# Changing a minibinder against a Methylomicrobium protein

The target is the protein required for attachment to host cells, from Methylomicrobium.

Target sequence: MTNTWVIAADHTRARVFQTESSSAPLEEIDTLIHEEGRMHDRDITSDLPGKVKNPGGLGGGHAFEQETDPKKHEADVFAAGIVHYLEQARNANRFDRLIVVADPSVLGLIRRHMPGPLNSLVSLELDKNLAGMTAAEIRSHLPEYLPR

Starting binder sequence: QPSYETLTMRWPPDDGNVNTSVDGKPVRIRVEPEELKPGEEVPIDPDSVTSSENVDVLGVRAYLDENGRLVVKIPKKQ

Folding the sequences together gives this model.
């Protein structure tokens, strides 16, 4: 009856899980990849201390009153992409309840982009990075009965 | 650094209980409406917390956020 989606995200990816009941296991159904985050994890040989390919593709030249950390900007763009994906799924009636699990920084960025209708489906938020765990492990970090 | 797990959920809980887990172990916290004051983070009575010894029950705190949702902060013992 209730179709629940669980989003487990970190700075490099957002994994999307589904379950049909409060006690059923999670089924992974999608993964959203943050390409910029993966580039920062590039350590193919030893360390790479000076091989930063950072062209400043920020395009900007924008005057800025706020210091914008490029990593925070990329994380913000990724969070917006997660929200956009979720909004498309909501419009397609893919879920009735949403649970978001992410470390505080990613969770805060996701919250910032959530429109009211999508946010109204969020029943639980956990400020934990579980994105590297198996579906069974992630499920064990959630309440036995998922809150409405 | 002290380690906390934080959850945010709709207020009030269905039966007055917040059910969650910390490090895979169940935690149940009873939150009475009278304990919460708007705009104020309050300590939860340790006797209202059921957990394994991985939770510092003396440090459990809760508040209502600006959207009226329940936020519970659950410190871990280390």

All structures and outcomes here are computed rather than measured, with each change judged from a predicted interface.

## Mutant 1

In the binder's second strand, Asn19 lightly touches target Pro143, while Thr20 grazes target Leu126, His141 and Pro143. Is the mutant with Asn19 to Met and Thr20 to Trp predicted to be the better binder?

Prediction: No, it is predicted to be far worse, with no reliable bound arrangement. The larger side chains may not fit this edge of the interface. The starting design remains the parent sequence, the best so far and the basis for the next change.

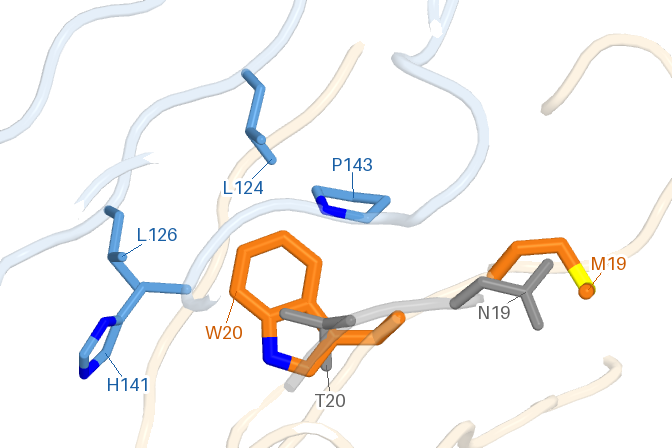
Thr20 to Trp and Asn19 to Met, with old side chains gray, new ones orange, and target Leu124, Leu126, His141 and Pro143 blue. The close-ups each come from a single predicted structure, whose polar contacts are dashed; some don't hold up in repeat predictions, and the text doesn't count them.

## Mutant 2

Glu5, in the binder's first strand, rests against target Lys128 and forms a salt bridge with it. Does Glu5 to Asn tighten or loosen the modelled complex?

Prediction: It loosens the complex greatly, leaving the binder's placement uncertain. Asparagine is shorter and neutral, so losing the charge pair is the likely cause. Glu5 stays.

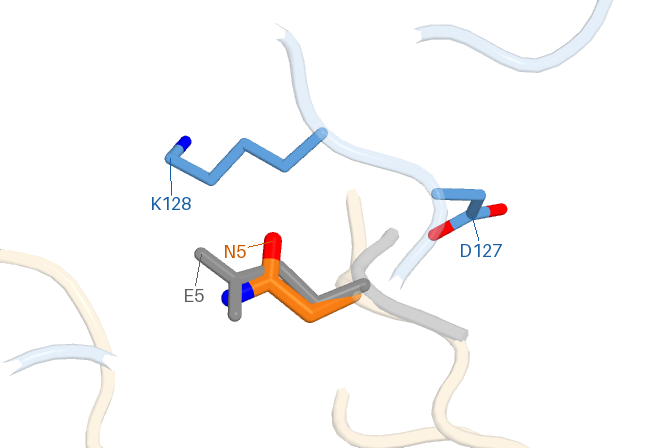
Glu5 to Asn, beside target Asp127 and Lys128.

## Mutant 3

Binder Asn19 only brushes target Pro143. Relative to the parent sequence, would Asn19 to Asp be expected to raise or lower binding?

Prediction: Neither; binding likely stays about the same. Aspartate is similar in size and keeps that light contact, which may explain the tolerance, although binder Arg10 stops resting against target Arg148. The change is not kept.

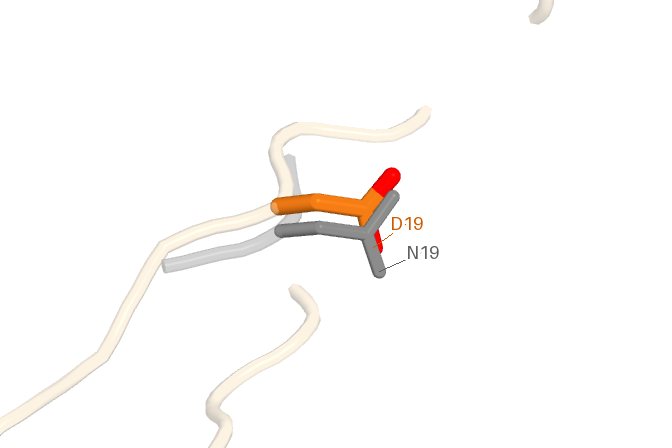
Asn19 to Asp, with no target residue near enough to draw.

## Mutant 4

The binder's loop residues Trp11 and Val57, and Arg30 in its third strand, make no consistent contact with the target. True or false: Trp11 to Tyr, Arg30 to Pro and Val57 to Ala together strengthen predicted binding.

Prediction: True, modelled binding improves. The new residues also lack consistent contact with the target, so contacts do not explain the gain. All three changes enter the parent sequence.

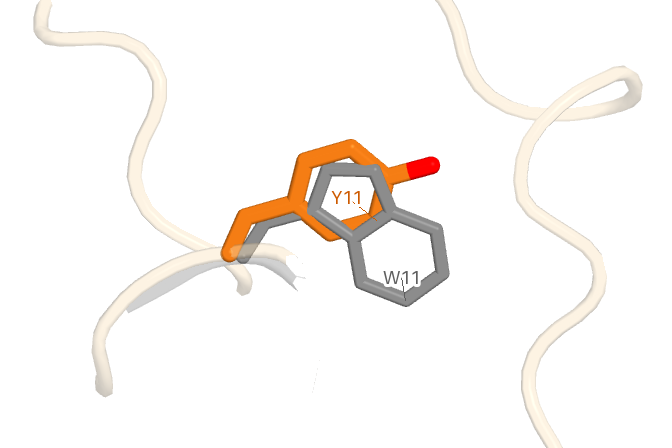
Trp11 to Tyr, with no target residue close enough to show.

## Mutant 5

In the binder's first strand, Leu7 lies against target Leu124, and Met9 grazes target Ser123, Leu124 and Pro147. Arg69, in its fifth strand, hydrogen-bonds to target Asn119 and forms a salt bridge with target Glu125. How does the mutant with Leu7 to Arg, Met9 to Tyr and Arg69 to Glu compare with the parent sequence?

Prediction: It is expected to bind far more weakly, and has no dependable docked position. A charge beside target Leu124 or repulsion from target Glu125 could contribute, as could the bulky tyrosine. None is kept.

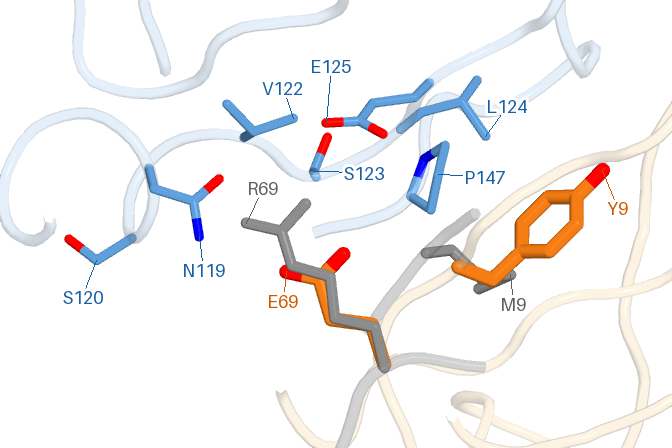
Arg69 to Glu and Met9 to Tyr, overlaid on the parent's pose near target Asn119, Leu124, Glu125 and Pro147.

## Mutant 6

Binder Arg10, in a loop, hydrogen-bonds to the backbone of target Ser120 and Arg148 and leans on the latter. Binder Leu7 meets target Leu124, and binder Arg69 meets target Asn119 and Glu125. Do Leu7 to His, Arg10 to Glu and Arg69 to Lys give a better predicted binder?

Prediction: No, it is predicted to be worse, and its placement is too uncertain to assign contacts. Histidine is more polar than leucine, glutamate cannot donate arginine's side-chain hydrogen bonds, and lysine offers fewer; any of these may matter. The parent sequence stands.

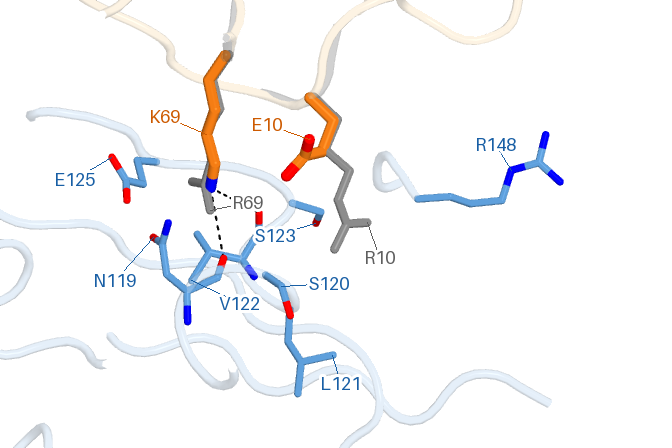
Arg10 to Glu and Arg69 to Lys, near target Asn119, Ser120, Glu125 and Arg148.

## Mutant 7

Binder Glu5 pairs with target Lys128, while Gly24, in a binder loop, just reaches target Ser140. In the model, do Glu5 to Trp and Gly24 to Leu tighten or loosen the complex?

Prediction: They loosen it greatly, and no trustworthy arrangement emerges. Losing the salt bridge may be enough, as mutant 2 suggests, though replacing a flexible glycine could also strain the loop. Both changes are dropped.

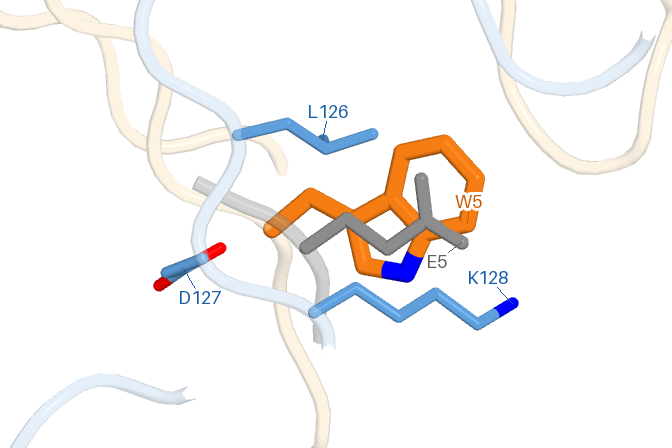
Glu5 to Trp, beside target Leu126, Asp127 and Lys128.

## Mutant 8

Binder Glu5 and Arg69 form salt bridges with target Lys128 and Glu125, respectively. Would Glu5 to Tyr with Arg69 to Gln be expected to raise or lower binding?

Prediction: Lower it, most likely by a wide margin. The model cannot place this binder with confidence. Both replacements can form hydrogen bonds but are neutral, which suggests that polarity alone cannot replace the charge pairs. Neither is kept.

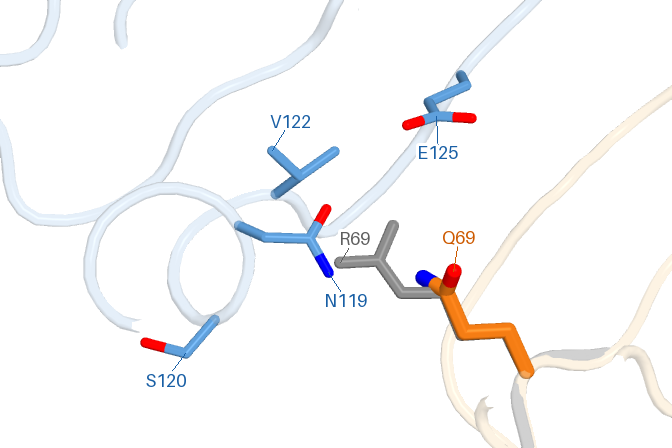
Arg69 to Gln, overlaid on the parent's pose near target Asn119, Ser120, Val122 and Glu125.

## Mutant 9

Binder Leu7 sits against target Leu124, and binder Arg10 reaches target Ser120 and Arg148. True or false: Leu7 to Tyr with Arg10 to Glu strengthens computed binding.

Prediction: False; computed binding gets far weaker, with no well-defined complex. As in mutant 6, a more polar ring at position 7 accompanies a charge reversal at position 10, so either could be responsible. The parent sequence is unchanged.

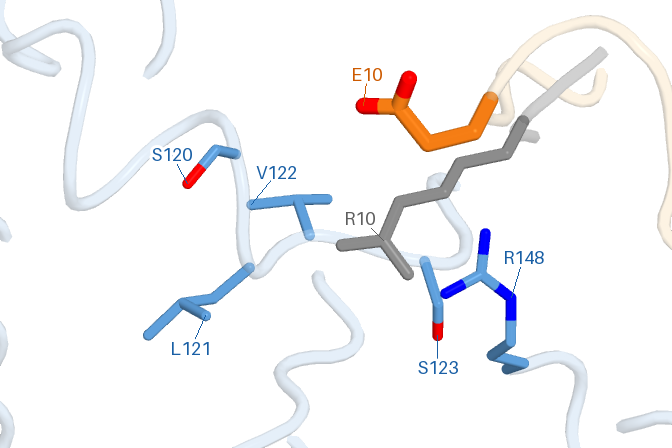
Arg10 to Glu, near target Ser120, Leu121, Val122, Ser123 and Arg148.

## Mutant 10

Binder Met9 skims target Ser123, Leu124 and Pro147, and binder Arg10 bonds to the backbone of target Ser120 and Arg148. Ser21, in the binder's second strand, brushes target Lys128, Ser140, His141 and Leu142. How does the mutant with Met9 to Leu, Arg10 to Phe and Ser21 to Gln compare with the parent sequence?

Prediction: It binds more weakly in the model and is set aside. Leu9 presses against target Leu124 and Pro147. Phe10 lies against target Val122, Ser123 and Glu125, pairing backbones with Ser123, and Gln21 hydrogen-bonds to the backbone of target Leu142. Binder Leu7 also gains target Leu126, but binder Arg69 loses its salt bridge. The added contacts may not repay the lost arginine interactions.

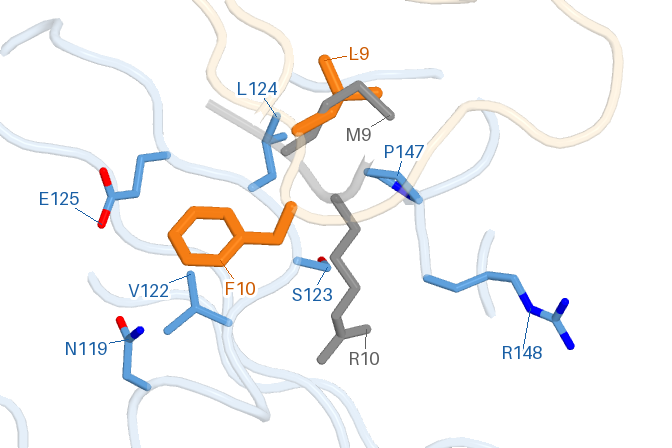
Arg10 to Phe and Met9 to Leu, near target Val122, Ser123, Leu124, Glu125 and Pro147.

## Mutant 11

At opposite ends of the binder's first strand, Glu5 meets target Lys128 and the loop residue Arg10 meets target Ser120 and Arg148. Is the mutant with Glu5 to Asn and Arg10 to Leu predicted to bind better?

Prediction: No, it is predicted to be far worse, and where it sits is unclear. Asn5 alone already causes a large drop, so this says little about Leu10. Neither change is carried forward.

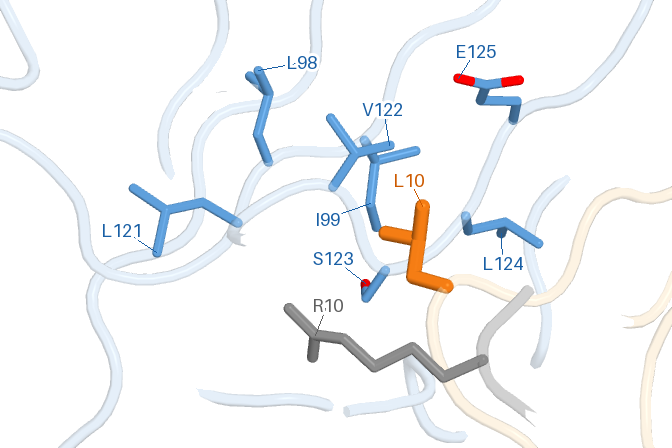
Arg10 to Leu, overlaid on the parent's pose near target Leu98, Ile99 and Leu121 through Glu125.

## Mutant 12

Binder Leu7 contacts target Leu124, and binder Arg69 engages target Asn119 and Glu125. Do Leu7 to Ile and Arg69 to Gly tighten or loosen the computed complex?

Prediction: They loosen it greatly, leaving no reliable binding geometry. Glycine removes all of arginine's side-chain interactions and tends to destabilize strands. That is a plausible cause, though isoleucine's different branching could also matter. Both are discarded.

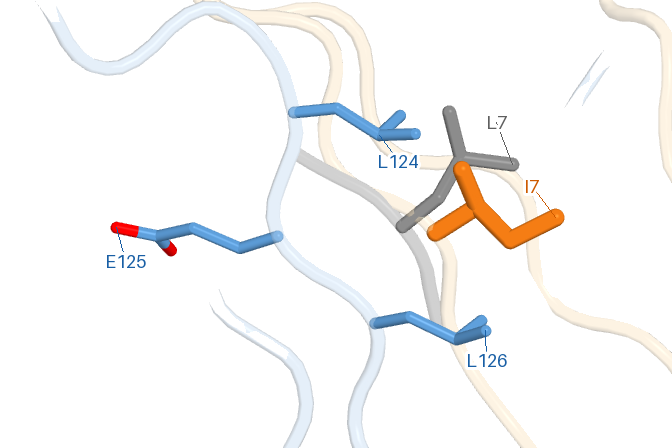
Leu7 to Ile, beside target Leu124, Glu125 and Leu126.

## Mutant 13

Binder Met9 makes glancing contact with target Ser123, Leu124 and Pro147, while binder Arg69 holds target Asn119 and Glu125. Would Met9 to Tyr with Arg69 to Trp be expected to raise or lower binding?

Prediction: Lower it sharply, most likely. No convincing complex forms in the model. The rings may crowd the interface, and tryptophan lacks the charge to pair with target Glu125. The parent sequence stays.

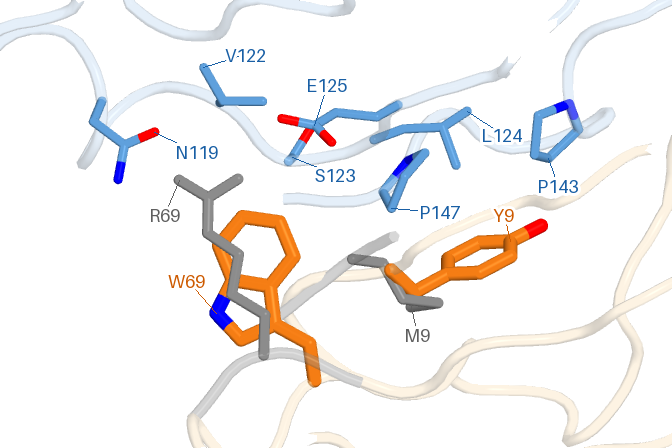
Arg69 to Trp and Met9 to Tyr, near target Asn119, Leu124, Glu125 and Pro147.

## Mutant 14

Binder Met9 sits only loosely against target Ser123, Leu124 and Pro147. True or false: Met9 to Leu alone strengthens predicted binding.

Prediction: True, predicted binding improves, and Leu9 joins the parent sequence. It nestles against target Pro147, while binder Leu7 gains target Leu126 and binder Arg10 gains target Leu121 and Val122. In exchange, Arg10 lets go of target Arg148, and binder Thr8 loses its hydrogen bond to target Arg111. Branched, less flexible leucine probably fits this nonpolar patch better. The loss in mutant 10 therefore seems to involve its other changes.

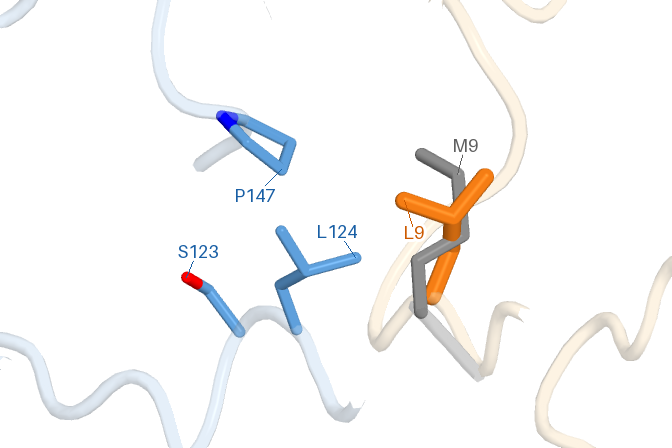
Met9 to Leu, beside target Ser123, Leu124 and Pro147.

## Mutant 15

Binder Tyr11 now rests against target Arg148, while binder Ala57 has no lasting target contact. How does the mutant with Tyr11 to Trp and Ala57 to Val, both returns to the starting residues, compare with the parent sequence?

Prediction: It is expected to bind far more weakly. Neither restored residue holds a target contact. Binder Leu9 loses target Pro147, and binder Arg10 loses target Val122 and its backbone pairing with target Ser123, although binder Thr8 regains target Arg111. The larger tryptophan may shift the neighbouring residues, but Val57 could share the blame. Tyr11 and Ala57 stay.

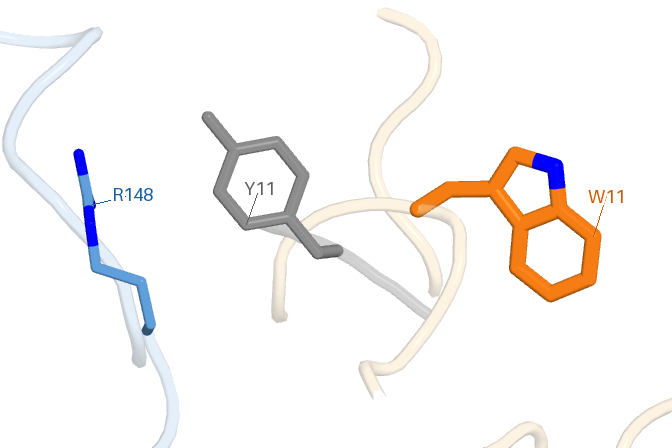
Tyr11 to Trp, beside target Arg148.

## Mutant 16

Binder Glu5 and loop residue Asp14 form salt bridges with target Lys128 and Arg148, respectively. Binder Ser21 hydrogen-bonds to the backbone of target Ser140. Do Glu5 to Ile, Asp14 to Glu and Ser21 to Ala make a better predicted binder?

Prediction: No, it is predicted to be far worse. Ile5 lies against target Leu126, Glu14 keeps the bridge to target Arg148 and leans on it, and Ala21 meets target His141. Among other shifts, binder Leu9 loses target Pro147, and binder Arg10 loses target Leu121 and Val122. The missing Glu5 salt bridge is again a likely cause. The mutant is dropped.

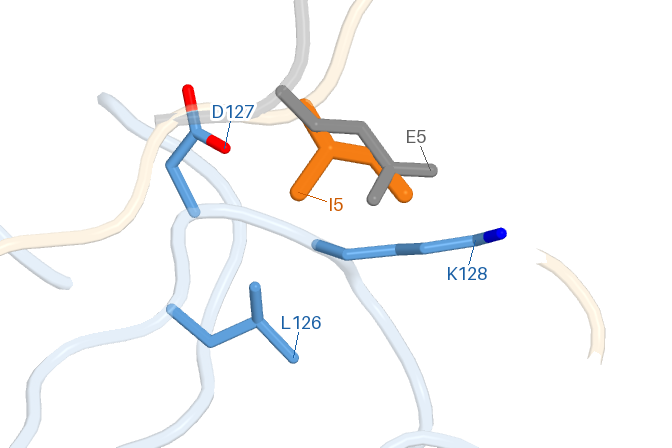
Glu5 to Ile, beside target Leu126, Asp127 and Lys128.

## Mutant 17

Binder Ser21 bonds to the backbone of target Ser140, while Pro33, in a binder loop, has no consistent target contact. Do Ser21 to Ala and Pro33 to Leu tighten or loosen the modelled complex?

Prediction: They tighten it greatly, and both are kept. Ala21 sits against target His141, Leu33 makes no lasting contact, and binder Leu7 loses target Leu126. A methyl group may suit the histidine ring, or Leu33 may act indirectly. Neither change is tested alone, and Ala21 does not rescue mutant 16.

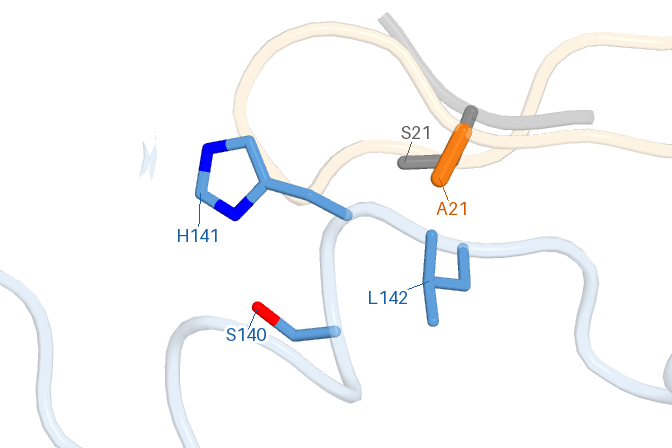
Ser21 to Ala, beside target Ser140, His141 and Leu142.

## What this target wants from a binder

Mutant 17 is the best design overall, predicted to bind far better than the start. It carries Met9 to Leu, Trp11 to Tyr, Ser21 to Ala, Arg30 to Pro, Pro33 to Leu and Val57 to Ala.

Final sequence: QPSYETLTLRYPPDDGNVNTAVDGKPVRIPVELEELKPGEEVPIDPDSVTSSENVDALGVRAYLDENGRLVVKIPKKQ

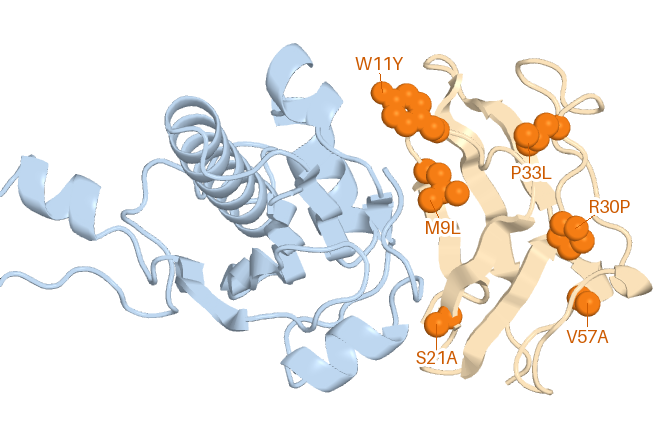
The whole final complex, with the target pale blue, the binder pale orange, and side chains that differ from the start as orange spheres.

The predictions favor a binder strand paired along the target's strand, with backbone hydrogen bonds from binder Thr6, Thr8 and Arg10 to target Asp127, Glu125 and Ser123. Leucines at binder positions 7 and 9 cover target Leu124 and Pro147. Tyr11 against target Arg148 and a small Ala21 against target His141 also appear suitable, though neither is tested alone.

Around this core, the predictions favor complementary charges. Binder Glu5 and Asp23 pair with target Lys128, and binder Asp14 with target Arg148. They also favor arginines at binder positions 10 and 69, which reach the target backbone at Ser120 and at Asn119 and Val122, respectively.

The clearest thing to avoid is removing the charge at binder position 5. Every mutant that replaces Leu7, Arg10 or Arg69, or puts a large ring at position 9 or 20, is also predicted to be worse, although those changes always come with others.